Substitutions in a minibinder against SecA

The target is the protein translocase subunit SecA from Pseudomonadota.

Target sequence, possibly a single domain: MVNIINAMEPEIEKLSDEELKGKTAEFRARLEKGEVLENLIPEAFAVVREASKRVFGMRHFDVQLLGGMVLNERCIAEMRTGEGKTLTATLPAYLNALTGKGVHVVTVNDYLAQRDAENNRPLFEFLGLTVGINLPGMPAPAKREAYAADITYGTNNEYGFD

Starting binder: RRPRILRLIFEFENGDSAIVLVTRQDGEVTRELVRARASAENLRFALRIAGLFADVMRNSDDVDEFFGDDQSEQVMTIRVRAN

Predicted starting complex, target first:
Amino acid sequence: MVNIINAMEPEIEKLSDEELKGKTAEFRARLEKGEVLENLIPEAFAVVREASKRVFGMRHFDVQLLGGMVLNERCIAEMRTGEGKTLTATLPAYLNALTGKGVHVVTVNDYLAQRDAENNRPLFEFLGLTVGINLPGMPAPAKREAYAADITYGTNNEYGFD
Amino acid sequence: RRPRILRLIFEFENGDSAIVLVTRQDGEVTRELVRARASAENLRFALRIAGLFADVMRNSDDVDEFFGDDQSEQVMTIRVRAN
Repeated sequence: MVNIINAMEPEIEKLSDEELKGKTAEFRARLEKGEVLENLIPEAFAVVREASKRVFGMRHFDVQLLGGMVLNERCIAEMRTGEGKTLTATLPAYLNALTGKGVHVVTVNDYLAQRDAENNRPLFEFLGLTVGINLPGMPAPAKREAYAADITYGTNNEYGFD
Repeated sequence: RRPRILRLIFEFENGDSAIVLVTRQDGEVTRELVRARASAENLRFALRIAGLFADVMRNSDDVDEFFGDDQSEQVMTIRVRAN
């Protein structure tokens, strides 16, 4: 699958920013027509990688693409170093956000929830997704709004007790 | 020569664990199970995933860039949800 993602790169690189953002709507339309989410994996990951190159100047390494696929199966993969770890997680977060059911990204503390959400917001908003942050002590309407986002960052404590 | 070591730490929701090293050195990639406290099913899963990482480490052009000049080891913790 990594080879398939890499074979798509020349084609995806030619897309304008508007065309690349438009892939999110295309993927969602395909899901509505009955395409399974797993079929979108190579193209969705290729799209996220290109967006990351444009927004952050950071291209996912092959091991990070594989890490994203492992996360997507039934796992949470973590890298020891900060930037590699965060970038890997954007792949399954984007893919699963396409369903419209909301994706919850769990961090070890509120500081990291805010940092990771703000660090990744330019990428996800470039791709047409909304980002929320769930913090302790938020009023119920604010928590509801955060959970309504396509991708919501927070800690175990906030997700488990809301 | 410096080996490039990807340490895969598998933590299963039921408390099982496994550690597999995927090492690239001198053009060769090997896997080594260095710790296992896991059922046969969970160990098979860990070894299957490690095999995928070994294939990527063997075939990818960007492995040295991934590790960088100063690091011989990278760690990936894979937390596995219950079956």

Every structure and binding effect described here is computed, not measured.

Step 1. The starting binder receives glutamate in place of Phe45 in helix 1, plus aspartate in place of Glu65 and tyrosine in place of Phe66 in helix 2. Phe45 touches target Cys75, Glu65 touches target Phe61, and Phe66 rests against target Phe61, Val63 and Met79. I'd call the trio a predicted winner, and it is carried forward. Glu45 forms a salt bridge with target Arg74, Asp65 stays against target Phe61, and Tyr66 trades target Met79 for Gln64. The new charge pair may help, although no single substitution can take the credit.

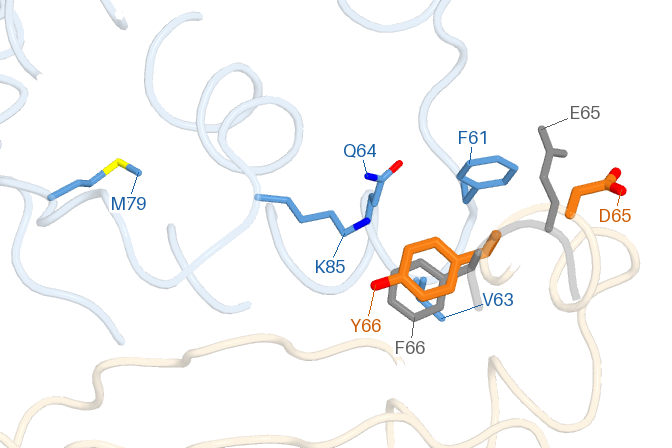
Tyrosine in place of Phe66 and aspartate in place of Glu65, with old side chains gray, new ones orange, and target Phe61, Val63, Gln64 and Met79 blue. These views use one predicted model apiece and draw its polar contacts as dashes; the text follows the consensus of the predictions, so the two can differ.

Step 2. Lysine goes in place of binder Asp62, a loop residue that pairs with target Arg59, touches target Phe61 and hydrogen-bonds to the backbone of target Asp62, despite their shared charge. The predicted change in binding is a large decrease, so aspartate stays. Lysine loses these contacts and brings a positive charge near target Arg59, probably turning attraction into repulsion.

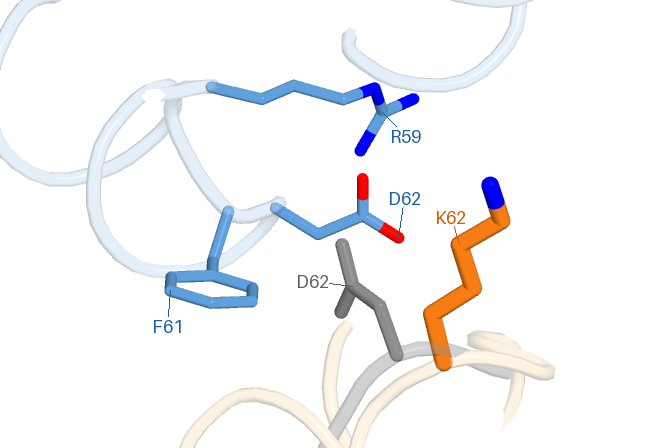
Lysine in place of binder Asp62, with target Arg59, Phe61 and Asp62.

Step 3. Arginine goes in place of both Leu52, which leans on target Leu66 from helix 1, and Val80, which grazes target Arg74 from strand 4. Put simply, the binder is predicted to stick more tightly, and both substitutions are kept. Arg52 still touches target Leu66 and adds a salt bridge to target Glu73, while binder Arg80 sits near the positive target Arg74. A long stem with a charged tip plausibly suits position 52, though the two effects are not separated.

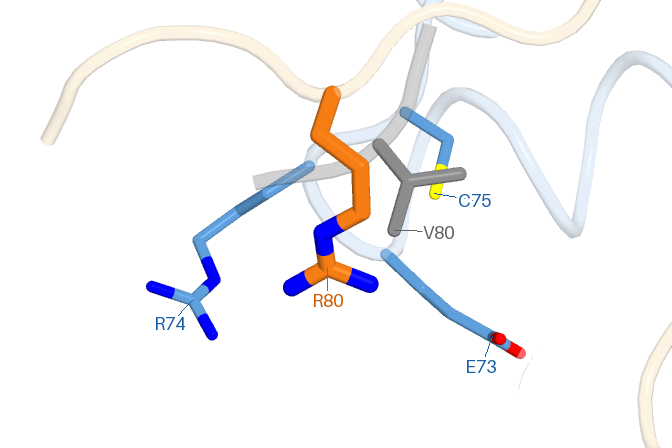
Arginine in place of Val80, with target Glu73, Arg74 and Cys75 and the old binder overlaid on the new pose.

Step 4. This step puts leucine in place of both Ser60 and Asp65, and alanine in place of Gln74. Loop residue Ser60 hydrogen-bonds to target Asp62, Asp65 touches target Phe61, and Gln74 in strand 4 has no regular partner. I'd call this set a heavy loser for predicted binding, and it is dropped. No reliable bound arrangement emerges, so the lost serine hydroxyl is only a possible cause.

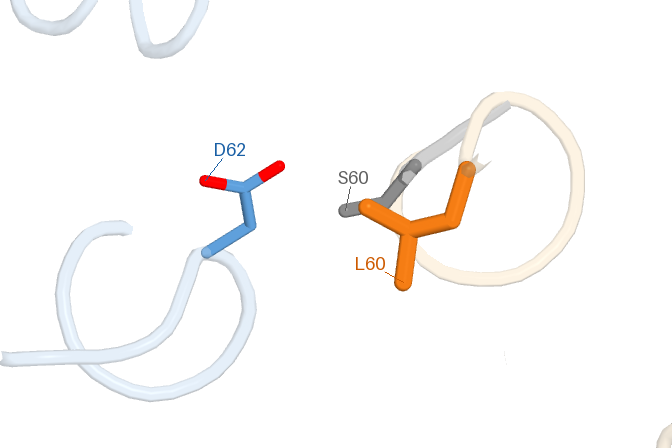
Leucine in place of Ser60, overlaid on the earlier design's pose, with target Asp62.

Step 5. Lysine goes in place of both Arg52 and Arg81, and tyrosine in place of Asp65. Arg52 contacts target Leu66 and Glu73, loop residue Arg81 brushes target Arg74 and Ile76, and Asp65 meets target Phe61. The computed effect on binding is a steep decrease, and none is retained. Lys52 preserves the salt bridge, Tyr65 still meets target Phe61, and Lys81 skims target Arg74, so the contacts do not explain the drop.

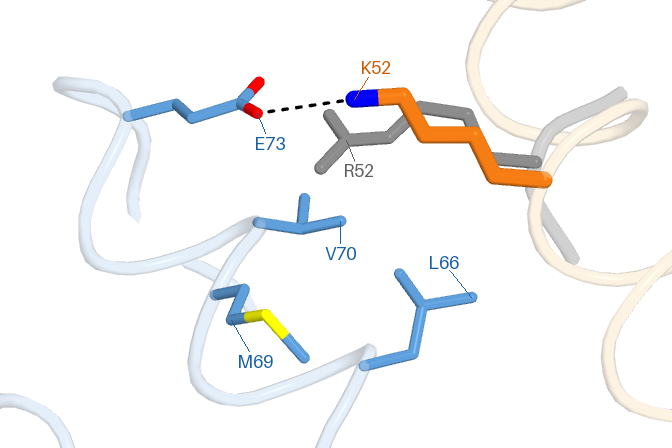
Lysine in place of Arg52, with target Leu66, Met69, Val70 and Glu73.

Step 6. The substitutions are methionine in place of Phe53, tyrosine in place of Asp61 and serine in place of Thr77. From helix 1, Phe53 covers target Val63, Leu66 and Gly67; loop residue Asp61 grazes target Asp62; Thr77 in strand 4 has no consistent contact. Put simply, the variant is expected to hold far less tightly, and it is discarded. Met53 reaches only target Leu66, and binder Met57 loses target Val63. Reduced hydrophobic coverage may outweigh the new polar contacts, which include a hydrogen bond from Ser77 to target Glu83.

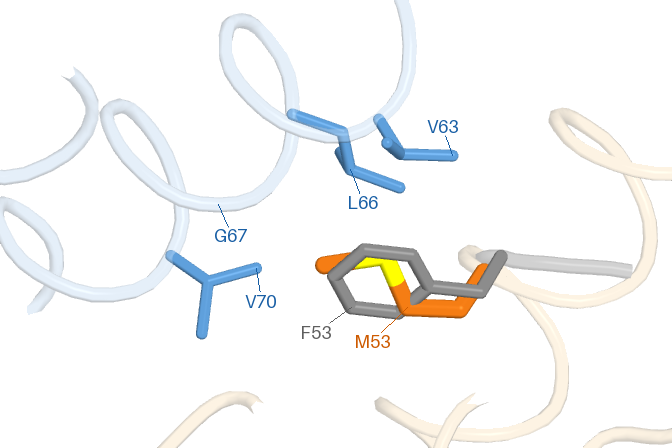
Methionine in place of Phe53, with target Val63, Leu66, Gly67 and Val70.

Step 7. Lysine goes in place of binder Phe53 and Arg80, with serine again in place of Thr77. Phe53 lies on target Val63, Leu66 and Gly67, binder Arg80 is near target Arg74, and Thr77 lacks a steady partner. I'd call the combination a predicted loser by a wide margin, leaving the best design so far unchanged. The variant cannot be placed on the target with confidence. A charge facing the hydrophobic patch at position 53 is a plausible but unproven cause.

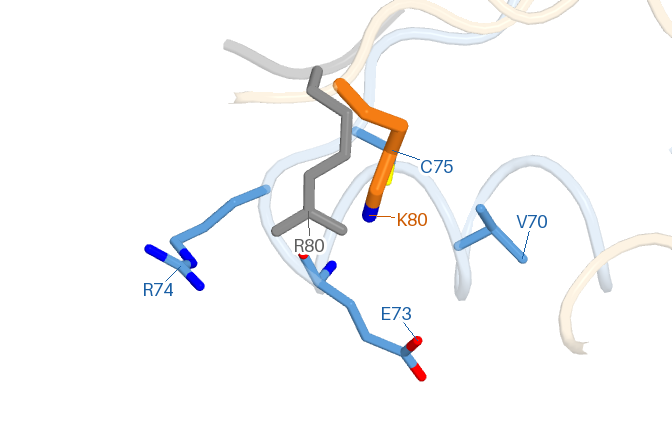
Lysine in place of binder Arg80, overlaid on the earlier design's pose, with target Val70, Glu73, Arg74 and Cys75.

Step 8. Next come phenylalanine in place of Arg52, serine in place of Gln74 and asparagine in place of Thr77. Of the old residues, only Arg52 has regular partners, target Leu66 and Glu73. The modelled change in binding is a large decrease, and the set is rejected. Phe52 touches target Leu66 but cannot form the salt bridge, Asn77 brushes target Glu78 and Arg80, and binder Phe53 and Met57 both lose target Val63. The missing charge pair and the looser packing could each contribute.

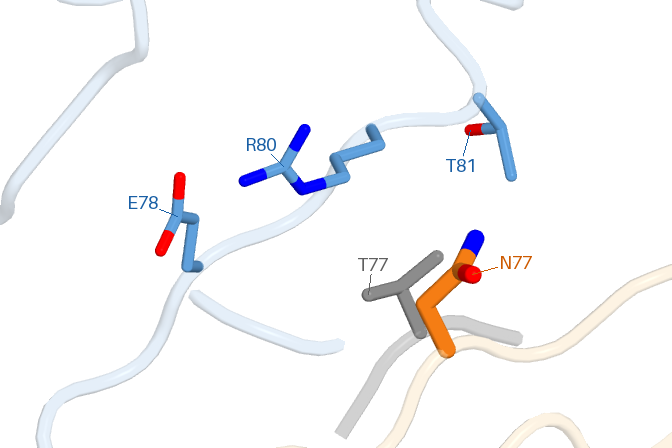
Asparagine in place of Thr77, with target Glu78, Arg80 and Thr81.

Step 9. The sole substitution is isoleucine in place of Thr77, which makes no lasting target contact. Put simply, the binder is predicted to stick less tightly, so threonine remains. Isoleucine keeps the branched shape, gives up the hydroxyl and only grazes target Leu71. The contacts offer no clear reason for the decline.

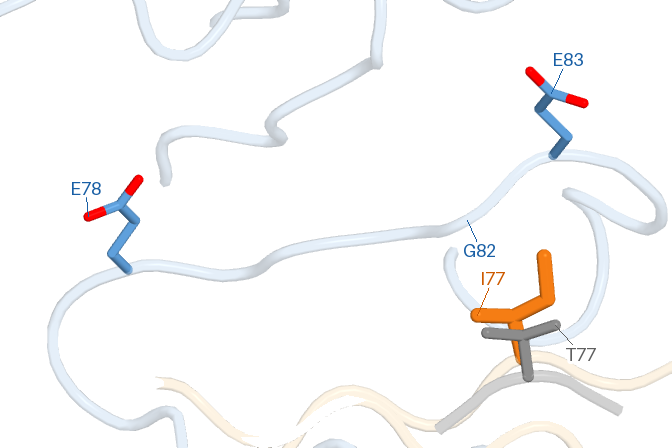
Isoleucine in place of Thr77, with target Glu78, Gly82 and Glu83.

Step 10. Tyrosine goes in place of Ile49, a helix 1 residue resting on target Val70. I'd call it a loser for predicted binding, and it is not kept. Tyr49 retains that contact and hydrogen-bonds to target Glu73, while binder Phe53 trades target Val63 for Val70. The bulky ring may disturb neighbouring packing by more than a hydrogen bond repays.

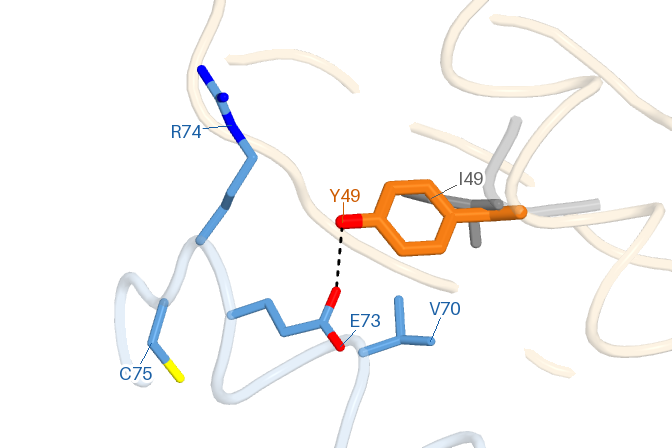
Tyrosine in place of Ile49, with target Val70, Glu73, Arg74 and Cys75.

Step 11. This step pairs asparagine in place of Ile49, which touches target Val70, with glutamate in place of Asp61, which skims target Asp62. Computed binding shows a large decrease, and neither is adopted. Asn49 still meets target Val70, and Glu61 finds no stable partner. A polar amide is probably a poor match for valine, although the loop substitution may share the blame.

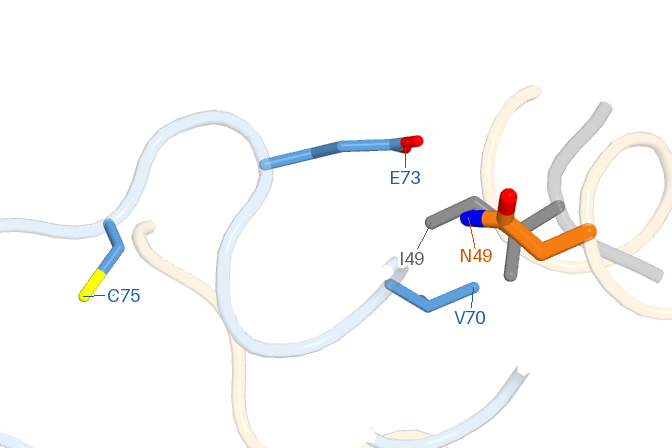
Asparagine in place of Ile49, with target Val70, Glu73 and Cys75.

Step 12. The binder takes isoleucine in place of Phe53 and asparagine in place of Asp62. The old ring covers target Val63, Leu66 and Gly67, and the old acid engages target Arg59, Phe61 and Asp62. Put simply, the predicted grip is far weaker, and the pair is dropped. With no trustworthy pose, new contacts cannot be assigned. Losing either the broad ring or the negative charge could be responsible, consistent with steps 2 and 6.

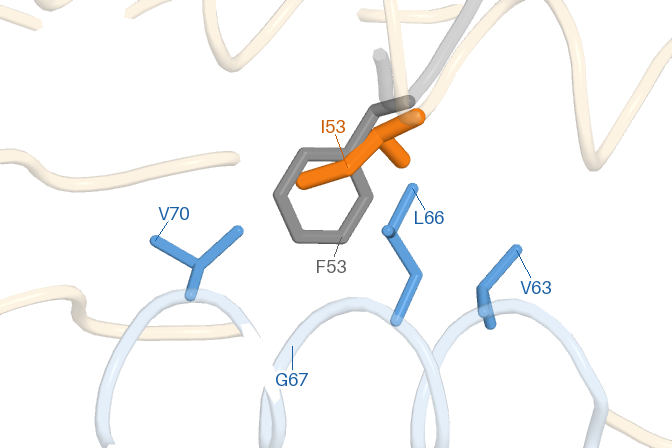
Isoleucine in place of Phe53, with target Val63, Leu66, Gly67 and Val70.

Step 13. Asparagine goes in place of Gln71, a loop residue with no persistent target contact. I'd call it neutral for predicted binding, and the best design so far stands. Asn71 also lacks a partner, which probably explains why shortening this side chain matters little.

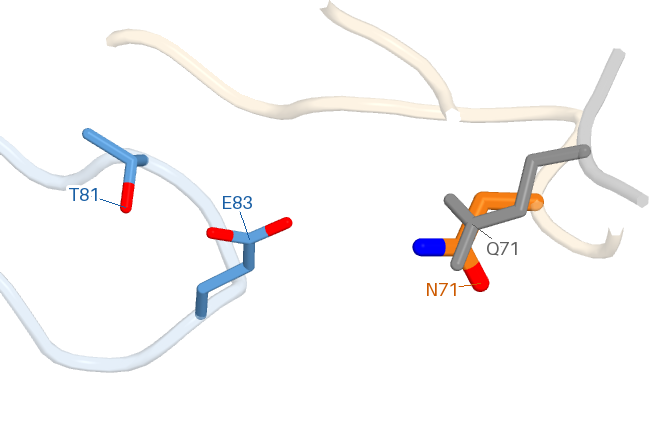
Asparagine in place of Gln71, with target Thr81 and Glu83.

Step 14. Methionine goes in place of Val56, and phenylalanine in place of Tyr66. Val56 in helix 1 nestles against target Asp62, Val63 and Leu66, while Tyr66 contacts target Phe61, Val63 and Gln64. The expected change in binding is a sharp decrease, so both are discarded. Met56 additionally reaches target Val2, Phe66 trades target Gln64 for Met79, and binder Met57 loses target Val63. Crowding by the longer side chain or loss of the tyrosine hydroxyl might account for the result.

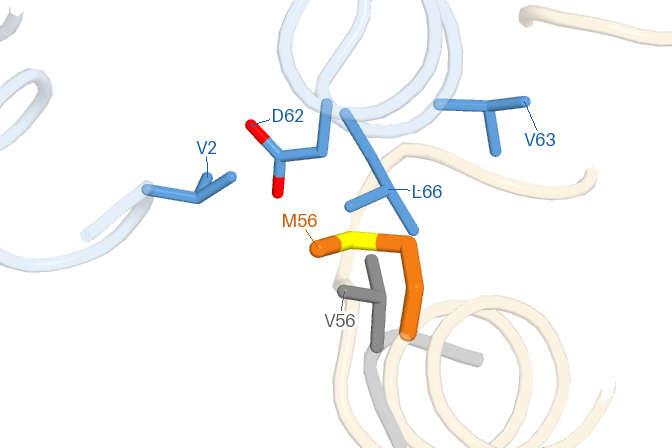
Methionine in place of Val56, with target Val2, Asp62, Val63 and Leu66.

Step 15. Alanine in place of Ile49 accompanies lysine in place of Arg79. Ile49 sits on target Val70, and Arg79 in strand 4 lightly touches target Ala77 and Glu78. Put simply, the binder is predicted to stick about as before, and neither substitution is carried forward. The pose shifts: Ala49 only brushes target Val70, binder Phe53 picks up that contact, and Lys79 lies against target Arg80 and Thr81. These gains may offset the smaller side chain at position 49.

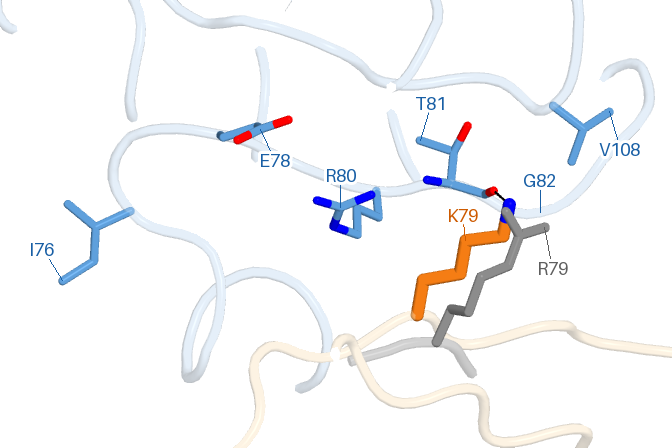
Lysine in place of Arg79, with target Ile76, Glu78, Arg80 and Thr81.

Step 16. Phenylalanine goes in place of Ile78, which touches target Val70 from strand 4. I'd call it a winner for predicted binding, and it joins the best design so far. The ring spans target Gly67, Val70, Leu71 and Cys75. Binder Met76 also gains target Val63, and binder Arg80 hydrogen-bonds to the backbone of target Glu73. Because glycine has no side chain, target Gly67 probably leaves a hollow that the ring fills better than isoleucine does.

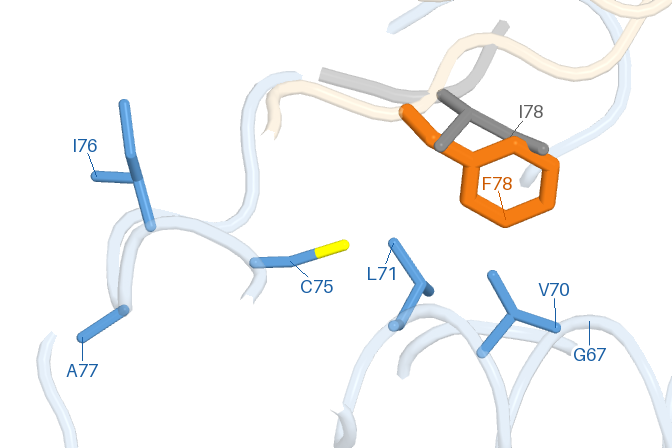
Phenylalanine in place of Ile78, with target Gly67, Val70, Leu71 and Cys75.

Step 17. Proline goes in place of Asp65, the helix 2 residue beside target Phe61. The predicted effect on binding is a large decrease, so aspartate is retained. Pro65 still touches target Phe61, but binder Asp62 no longer nestles against target Asp62. Proline restricts the backbone and lacks an amide hydrogen, so it may distort the helix and adjoining loop.

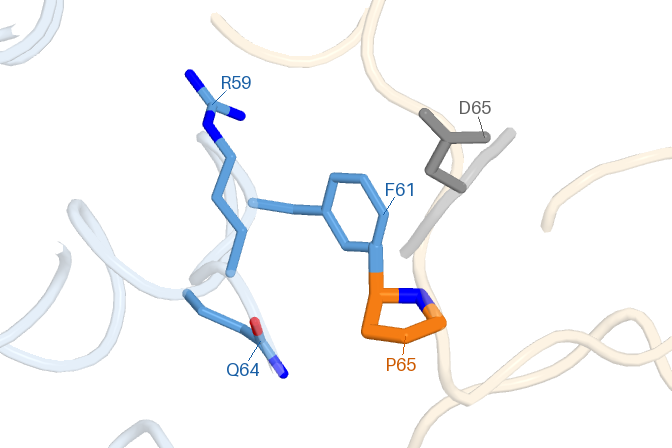
Proline in place of Asp65, with target Arg59, Phe61 and Gln64 and the old binder overlaid on the new pose.

Step 18. Isoleucine goes in place of Thr77 again, now beside Phe78, where the threonine grazes target Leu71 and Lys85. Put simply, the modelled grip is about the same, and threonine stays. Ile77 rests on target Arg80, binder Met76 reaches target Met79, and binder Arg79 pairs with target Glu78. These contacts may cancel the cost seen in step 9, suggesting that a substitution's effect depends on its neighbours.

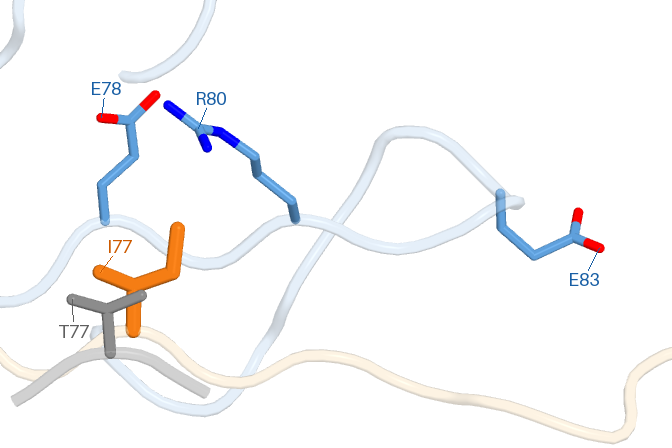
Isoleucine in place of Thr77, with target Glu78, Arg80 and Glu83.

The best design overall comes from step 16 and carries Glu45, Arg52, Asp65, Tyr66, Phe78 and Arg80. It is predicted to bind far better than the starting binder, with a confidently modelled interface.

Final sequence: RRPRILRLIFEFENGDSAIVLVTRQDGEVTRELVRARASAENLREALRIAGRFADVMRNSDDVDDYFGDDQSEQVMTFRRRAN

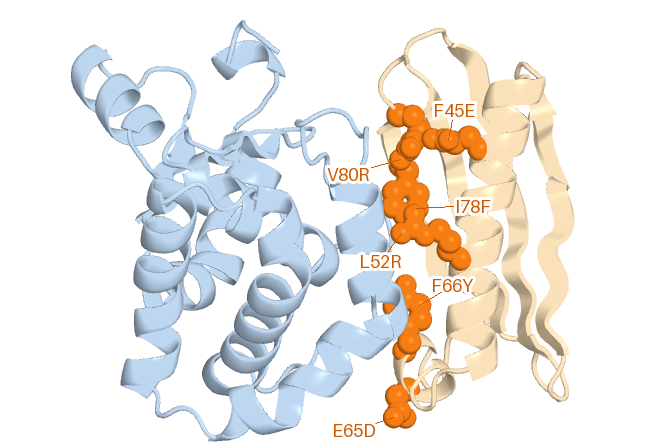
The final complex, with the target pale blue, the binder pale orange and side chains that differ from the start as orange spheres.

Against SecA, the predictions favor a hydrophobic core over target Val63, Leu66, Gly67, Val70 and Leu71. The binder supplies it with aromatic rings at 53 and 78, a compact valine at 56 and a modest nonpolar side chain at 49, supported by Met57, Tyr66 and Met76. Phe78 is the only improvement shown by a single substitution.

Around that core, they favor matched polar partners: binder Asp62 for target Arg59, binder Ser60 for target Asp62, binder Glu45 for target Arg74, and binder Arg52 for target Glu73. Only the first is tested alone. Binder Arg79 and Arg81 add backbone hydrogen bonds to target Ile76 and Arg74, respectively.

The predictions disfavor lysine at binder position 62, proline at 65 and tyrosine at 49. Less directly, combined substitutions argue against removing the ring at 53, replacing the arginine at 52 or lengthening the side chain at 56. An added hydrogen bond or salt bridge is no guarantee of better predicted binding, especially when packing on target Val63 is lost along the way.